Reshaping a nanobody against a TPM domain-containing protein

The target was a TPM domain-containing protein from Hymenobacter lapidarius, possibly a single domain of it: MMGLARRSGGDPLQHDPRILATLMQSLEASLQDVKRVLVYVCDQSDGKQEYRHKLFGLWFQRHNAGRFVRHVVAAANGLYASVIYSKNNPFTSELEDSLPELTNKINQ

The starting nanobody, numbered sequentially along its chain, was: QVQLVESGGGLVQAGGSLRLSCAASGRTRSISEMGWFRQAPGKEREFVAAINLWIPITYYADSVKGRFTISRDNAKNTVYLQMNSLKPEDTAVYYCAASRQSPYYPSESDVDYWGQGTQVTVSS

A model of the two together, with the target as the first chain:
Amino acid sequence: MMGLARRSGGDPLQHDPRILATLMQSLEASLQDVKRVLVYVCDQSDGKQEYRHKLFGLWFQRHNAGRFVRHVVAAANGLYASVIYSKNNPFTSELEDSLPELTNKINQ
Amino acid sequence: QVQLVESGGGLVQAGGSLRLSCAASGRTRSISEMGWFRQAPGKEREFVAAINLWIPITYYADSVKGRFTISRDNAKNTVYLQMNSLKPEDTAVYYCAASRQSPYYPSESDVDYWGQGTQVTVSS
């Protein structure tokens, strides 16, 4: 059974590297529990969610250092979301088996 | 655990077209993205295109955008690269690549499985 995901919203001050570093620290702290699965949804309230998605993706790729797995599960119609979990999550096989159907459900 | 087999390479005149295929076998349910890299003689291997297998997201290197189209057939566990308006600069070995995650802009470090490569040669 997958752990319940915690959403981290995007920040409108995406040009500030301290905000992205804080987000990464929050991900690291949350995922110290290797069984946990996070769902990160980019904040849509100001219409900049696509930009936040790209910036988060670039930051994550640069700073992850092989610790976490990220799947983009929504990137259309104003919704941008990722699922993130530890590379050492003991439910990795179950996640990989179930995420395609979850992604399909999210994107109906 | 996953095997990738490319086909469709060959010799073509500049301005021509080729379609590459990559069939995946084994534990393919673990793969969330597939794509293509290429390596010209004396150069580093570079990203060409990628497609998410679960949602309709594609990525292209700037050098191929508008000329190449990546697509998928999930029932066959196969991705395709349609290469149009080919230039001599596109001459390279093209490698199929697969990842167990969704990188924003794929790099070699994000690739979990590689194919053997297929030669594409574009004559002037």

Every structure and binding effect described here was computed, and none was measured.

Let us begin with R29Y+Q101Y, which was predicted to be severely damaging. In the starting design, our first reference, the binder's R29 in CDR1 formed a salt bridge with D97 on a target helix, while Q101 in CDR3 only brushed the target strand from F68 to H71. The mutant could not be placed reliably on the target, so its new contacts were unknown and neither tyrosine could be blamed alone.

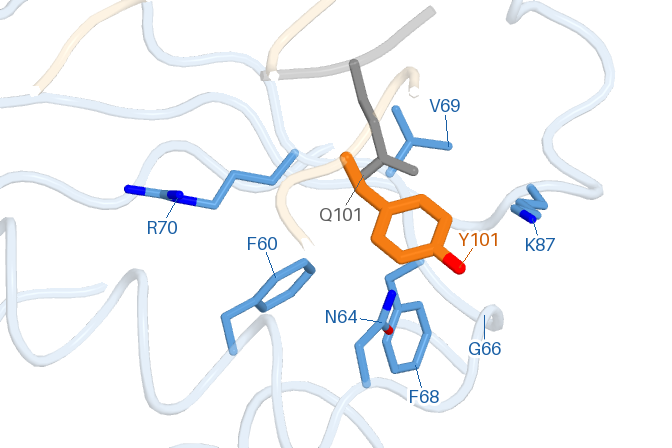
Q101Y is shown near target F68, V69 and R70, with the old side chain in gray, the new one in orange and target residues in blue. Only one of the repeated predictions is pictured each time, with dashes for its possible hydrogen bonds; only those that persist from model to model count as bonds in the text.

With S32Y, the modelled interface deteriorated sharply. This CDR1 serine lay just within reach of the target's H71, and the tyrosine version gave no dependable binding pose. Perhaps there was room here for a small side chain but not for an aromatic ring.

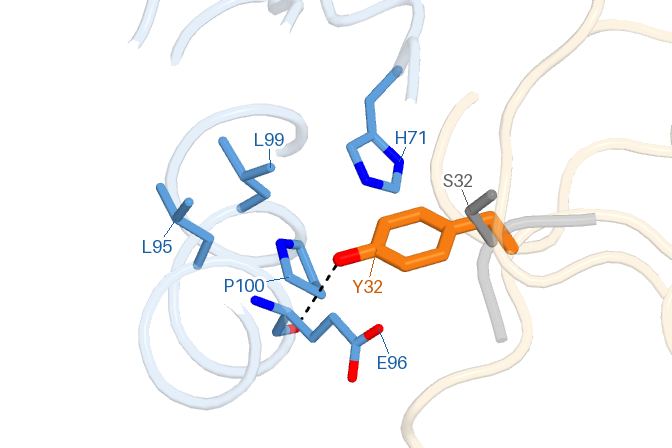
S32Y is shown with target H71, E96, L99 and P100.

S30N, in the same loop, was also predicted to be highly damaging. The serine had rested against the target's helical E96. Asparagine is polar too, but its larger amide may have fitted poorly; without a trustworthy pose, that remained a guess.

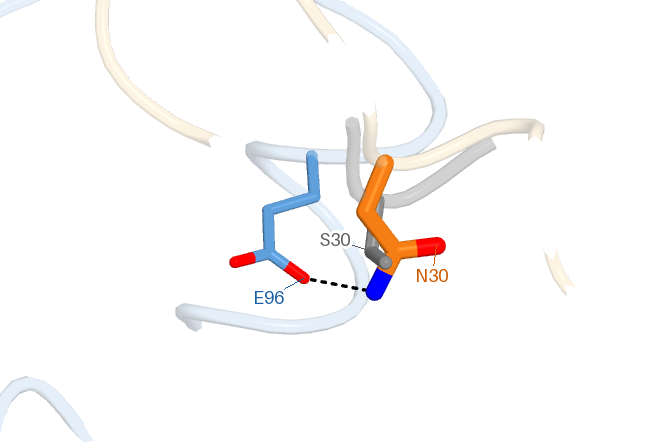
S30N is shown beside target E96.

Next came R29N+I55V, and the modelled interface improved. The binder's N29 gave up the salt bridge to target D97 and only grazed that helix. In CDR2, V55 kept the isoleucine's contacts with target V72, V73 and A74, but exchanged T103 for A75, while the binder's Q101 settled against target V69. A shorter branched side chain may have sat more neatly along the strand, although the two replacements were not separated. Notice that the salt bridge was dispensable in this combination. This mutant became the reference.

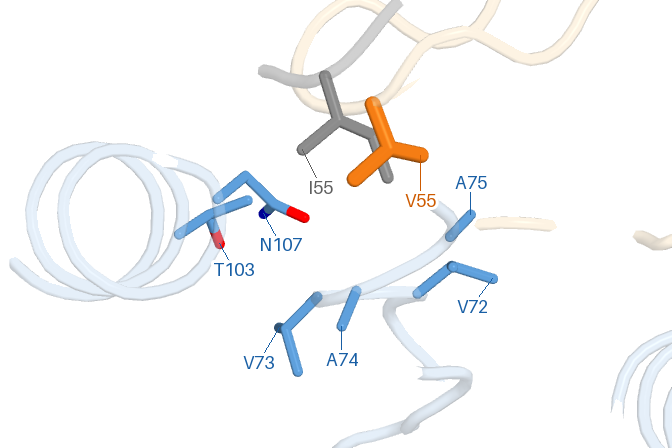
I55V is shown with target V72, V73, A74, A75 and T103.

R100F+Q101N+S102N was predicted to do great damage. In this stretch of CDR3, R100 had formed a salt bridge with target E96, Q101 had touched V69, and S102 had hydrogen-bonded to the backbone of R70 and V72. No credible pose remained. Removing the charge or crowding the strand could each explain that, but the triple mutant could not tell us which.

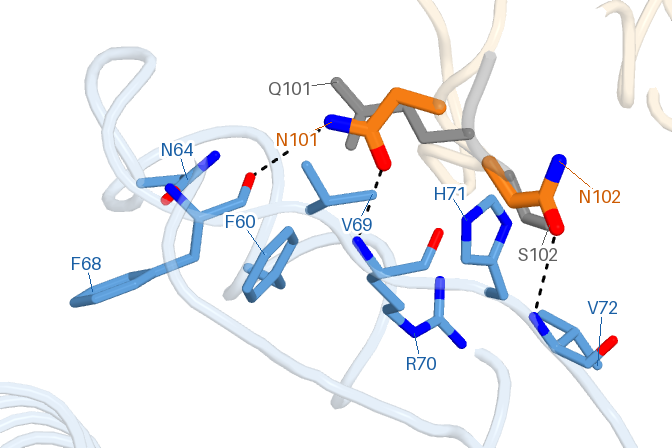
S102N and Q101N are shown with target V69, R70, H71 and V72.

Y104A proved advantageous in the prediction. The CDR3 tyrosine had lain against the target's K54, G57 and L58. Alanine kept the latter two and added a hydrogen bond from its backbone to target Q61. Elsewhere, the binder's S32 gained a hydrogen bond to H71, its P56 met A76, and its Y105 met L58. Removing the ring probably let the loop settle closer to the helix, and A104 was carried forward.

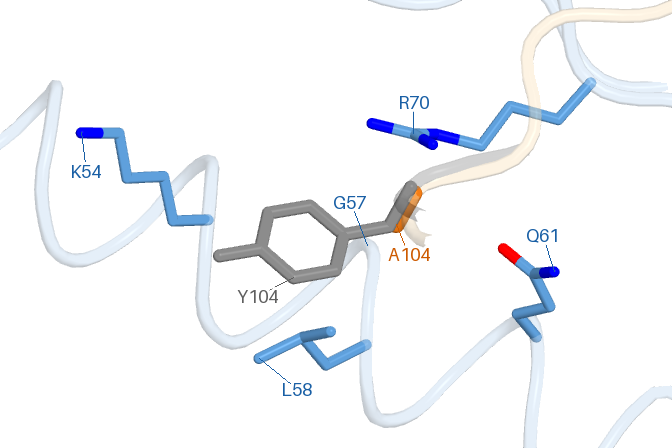
Y104A is shown with target K54, G57, L58 and Q61.

At the neighbouring position, Y105F made the modelled interface deteriorate greatly. The tyrosine had leaned on target L58 and Q61 and hydrogen-bonded to Q61 through its backbone, whereas phenylalanine hardly reached Q61. The binder's P103 moved against Q61, but its P56, S102 and A104 lost their packing with A76, H71 and G57, respectively. Only a hydroxyl had been removed, so its polarity may have helped position the loop, though no hydrogen bond from it had been seen.

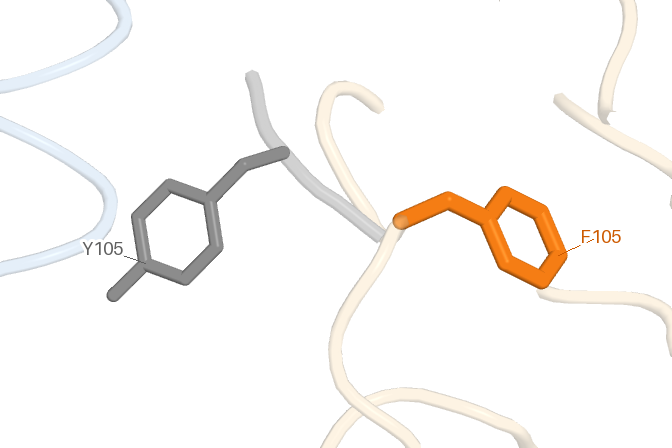
Y105F is shown with the old binder laid onto the new pose and no target residue close enough to be drawn.

S102G, too, was predicted to be very damaging, and no reliable pose emerged. The binder's serine had paired backbone to backbone with target R70, nestled against H71 and V72, and hydrogen-bonded to the backbone of V72. Glycine has no hydroxyl and makes a loop more flexible. Since this replacement came alone, it suggested that the serine anchored CDR3 on the strand.

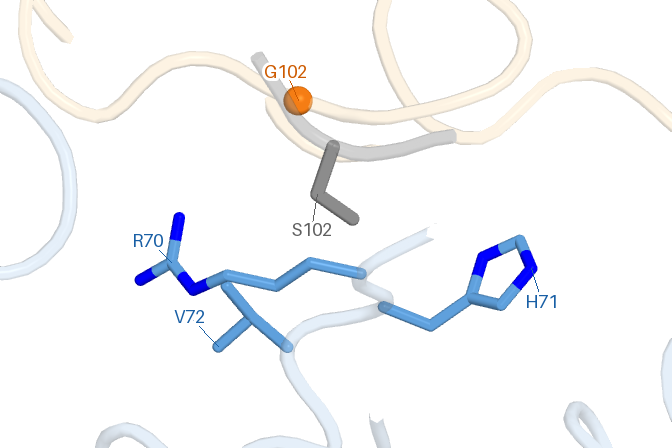
S102G is shown with target R70, H71 and V72.

Y105T was predicted to be tolerated, with essentially no change. Threonine lost the ring's packing on target L58 and Q61, but kept the backbone hydrogen bond to Q61 and added one from its side chain. Set this beside phenylalanine: a polar group seemed to matter more here than an aromatic ring. The reference kept its tyrosine.

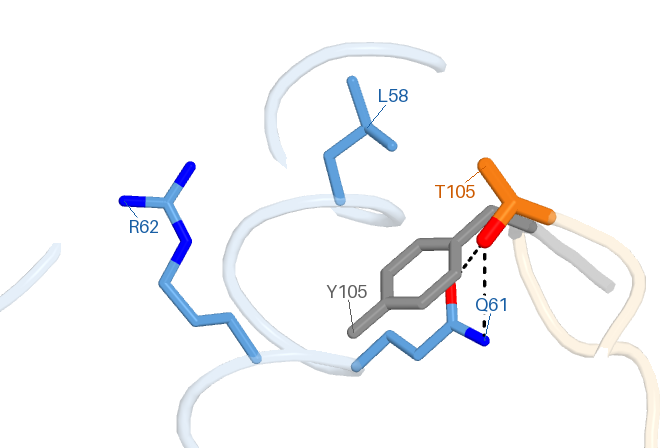
Y105T is shown with target L58, Q61 and R62.

Under N29D+P103D, the modelled interface deteriorated drastically, leaving no convincing pose. The binder's N29 had been at the fringe of target E96, D97 and P100, and its P103 at the fringe of Q61. An aspartate at 29 could have been repelled by those two acidic residues, but the second aspartate may have contributed as well.

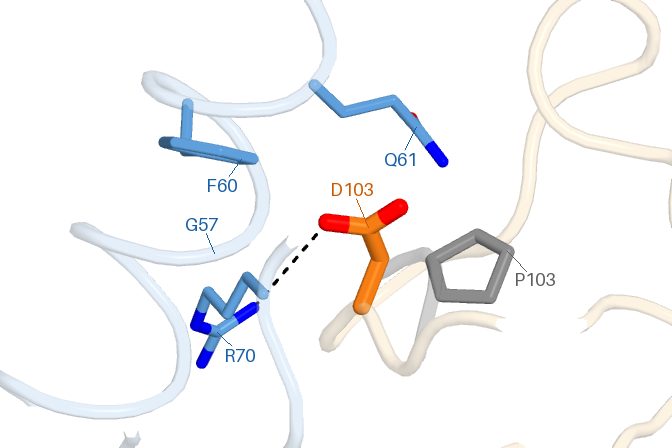
P103D is shown with target G57, F60, Q61 and R70.

N29L+Y105F was likewise predicted to be severely damaging. It put a hydrophobic side chain near the target's acidic E96 and D97, and again removed the hydroxyl from the tyrosine beside L58 and Q61. The binder's position was uncertain. Because Y105F had already done badly alone, we learned little about leucine at 29.

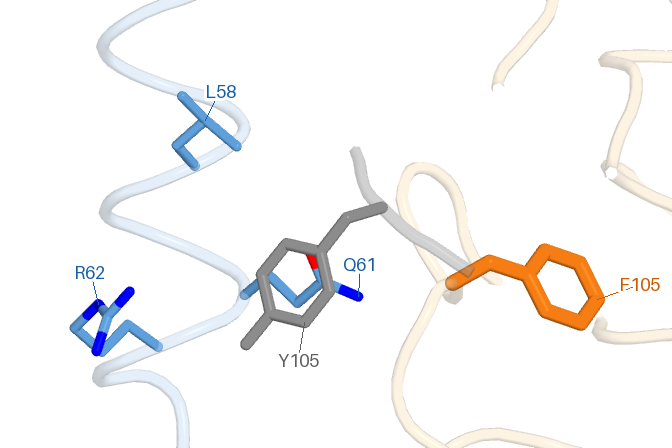
Y105F is shown with target L58, Q61 and R62.

With S32M, the modelled interface deteriorated heavily. Methionine traded the serine's hydrogen bond to target H71 for contact with target P100, and the whole binder shifted. Its W54, V55 and I57 now met the target's N104, N107 and K54, respectively, while its R27 lost its hold on S93 and its salt bridge to E96. As with tyrosine, the likely lesson was that position 32 had little space, and new contacts did not make up for the displacement.

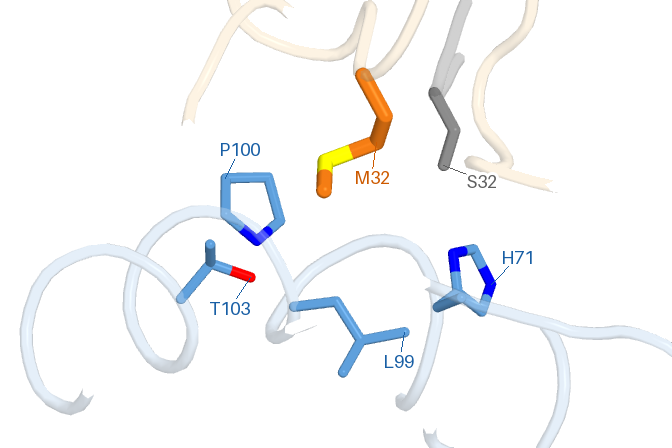
S32M is shown with target H71, L99, P100 and T103.

For V55F+I57S, the prediction was again strongly damaging. The binder's V55 had covered the target strand from V72 to A75, and its I57 had touched A75. The mutant had no dependable pose. Phenylalanine may have been too bulky for that strand, though the loss of isoleucine was not tested separately.

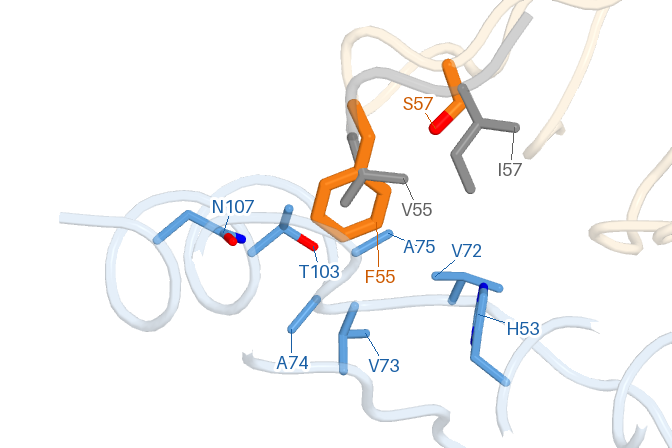
V55F and I57S are shown with target V72, V73, A74 and A75.

S30N then returned on the current reference, and the modelled interface deteriorated markedly. This time we could see a pose. The binder's N30 still lay against target E96, and its N29 gained a hydrogen bond to D97, but its R27 lost both its packing on S93 and its hydrogen bond to that residue's backbone. The larger side chain may have nudged CDR1 out of position, which would fit the earlier result too.

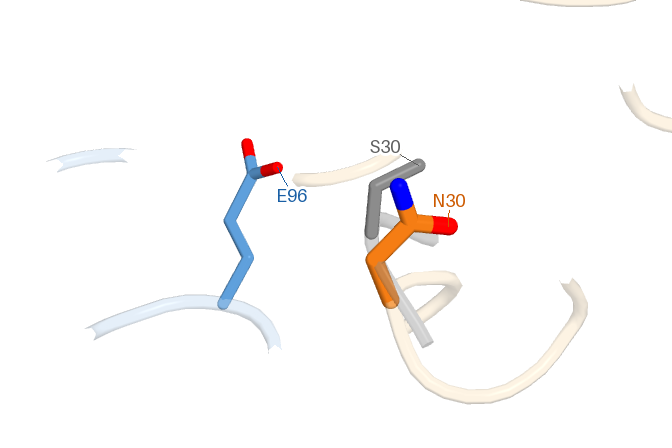
S30N is shown next to target E96.

W54L, in CDR2, was predicted to be advantageous. The tryptophan had contacted P100 and T103 on the target helix, and leucine contacted L99 and P100 instead. The binder's N29 also came to rest on target D97, while its P56 left A76. A compact aliphatic side chain apparently suited this hydrophobic patch better than the broad indole. This mutant became the reference.

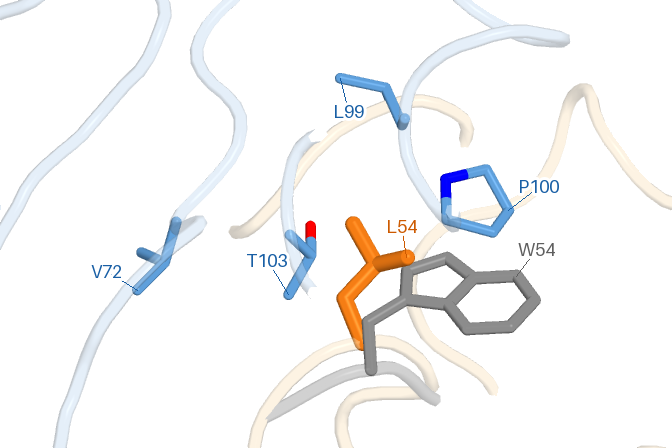
W54L is shown with target V72, L99, P100 and T103.

The modelled interface improved with I57N+P103N+S109G. The binder's N57 only skimmed target V72 and A75, where isoleucine had sat against A75, while its N103 made fuller contact with Q61 than proline had. Position 109 had no steady contact before or after. The binder's Q101 and S102 lost some hydrogen bonding to target R70, although the backbone pairing of S102 survived. These contacts did not readily explain the gain, and no single replacement could take the credit. All three were carried forward.

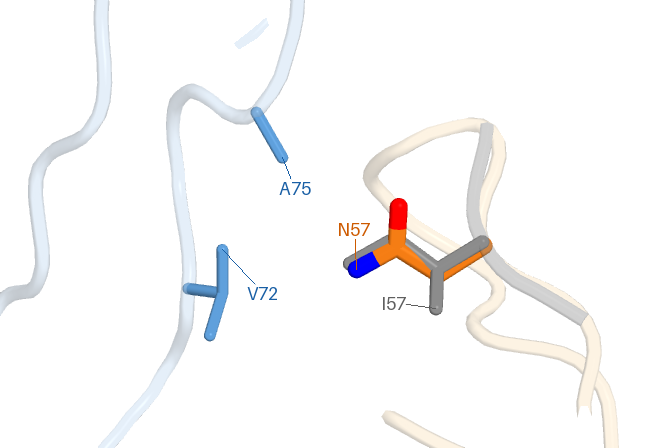
I57N is shown with target V72 and A75.

R27Y+Q101D+S107T was predicted to be highly damaging. The binder's Y27 kept a hydrogen bond to the backbone of target S93, but made only hydrogen bonds to E96 and D97 where arginine had made salt bridges. Its D101 bonded to the backbone of R70, its T107 lost the serine's faint contact with Q61, and its R100 met V69. Meanwhile, the binder's S32 lost its bond to H71, and its A104 left G57 and L58. Losing a positive charge beside the acidic patch was a plausible cause, but it was not isolated.

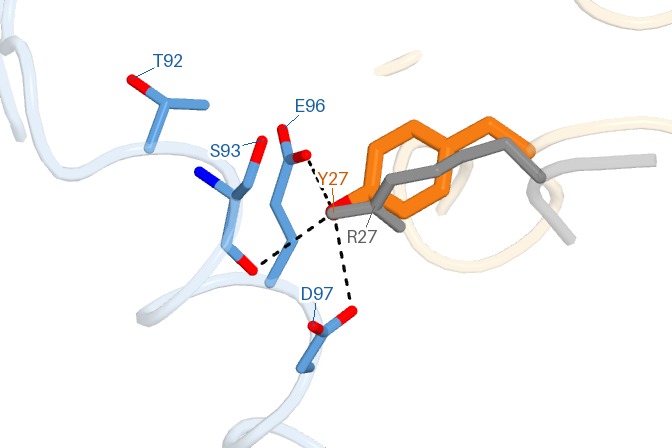
R27Y is shown with target T92, S93, E96 and D97.

The best design overall therefore carried R29N+W54L+I55V+I57N+P103N+Y104A+S109G. Its modelled interface was confidently predicted and far better than the starting one.

Its sequence was: QVQLVESGGGLVQAGGSLRLSCAASGRTNSISEMGWFRQAPGKEREFVAAINLLVPNTYYADSVKGRFTISRDNAKNTVYLQMNSLKPEDTAVYYCAASRQSNAYPSEGDVDYWGQGTQVTVSS

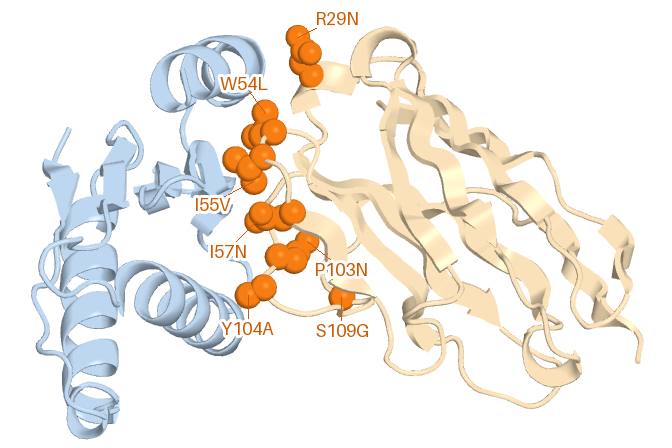
The final complex is shown with the target in pale blue, the binder in pale orange and the side chains that differ from the start as orange spheres.

So what did this target want from a binder? At the helix bearing its S93, E96 and D97, the predictions favored keeping the binder's arginines at 27 and 100 for salt bridges, although neither was replaced alone, and they accepted a neutral asparagine at 29. They favored small serines at 30 and 32, the latter bonding to target H71. Along the target strand from R70 to A75, they favored serine at 102 for backbone hydrogen bonds and valine at 55 for packing, with leucine at 54 on the nearby L99 and P100. At the helix bearing target G57, L58 and Q61, they favored alanine at 104 and a hydroxyl-bearing tyrosine or threonine at 105, with the binder's N103 and D110 also meeting Q61.

The clearest things to avoid were larger side chains at 30 and 32, glycine at 102 and phenylalanine at 105. Aromatics at 27, 29, 55, 100 and 101, and aspartates at 29, 101 and 103, were suspect only as parts of damaging combinations. On the whole, the predictions favored compact side chains that let the loops lie close to the target while keeping their polar anchors.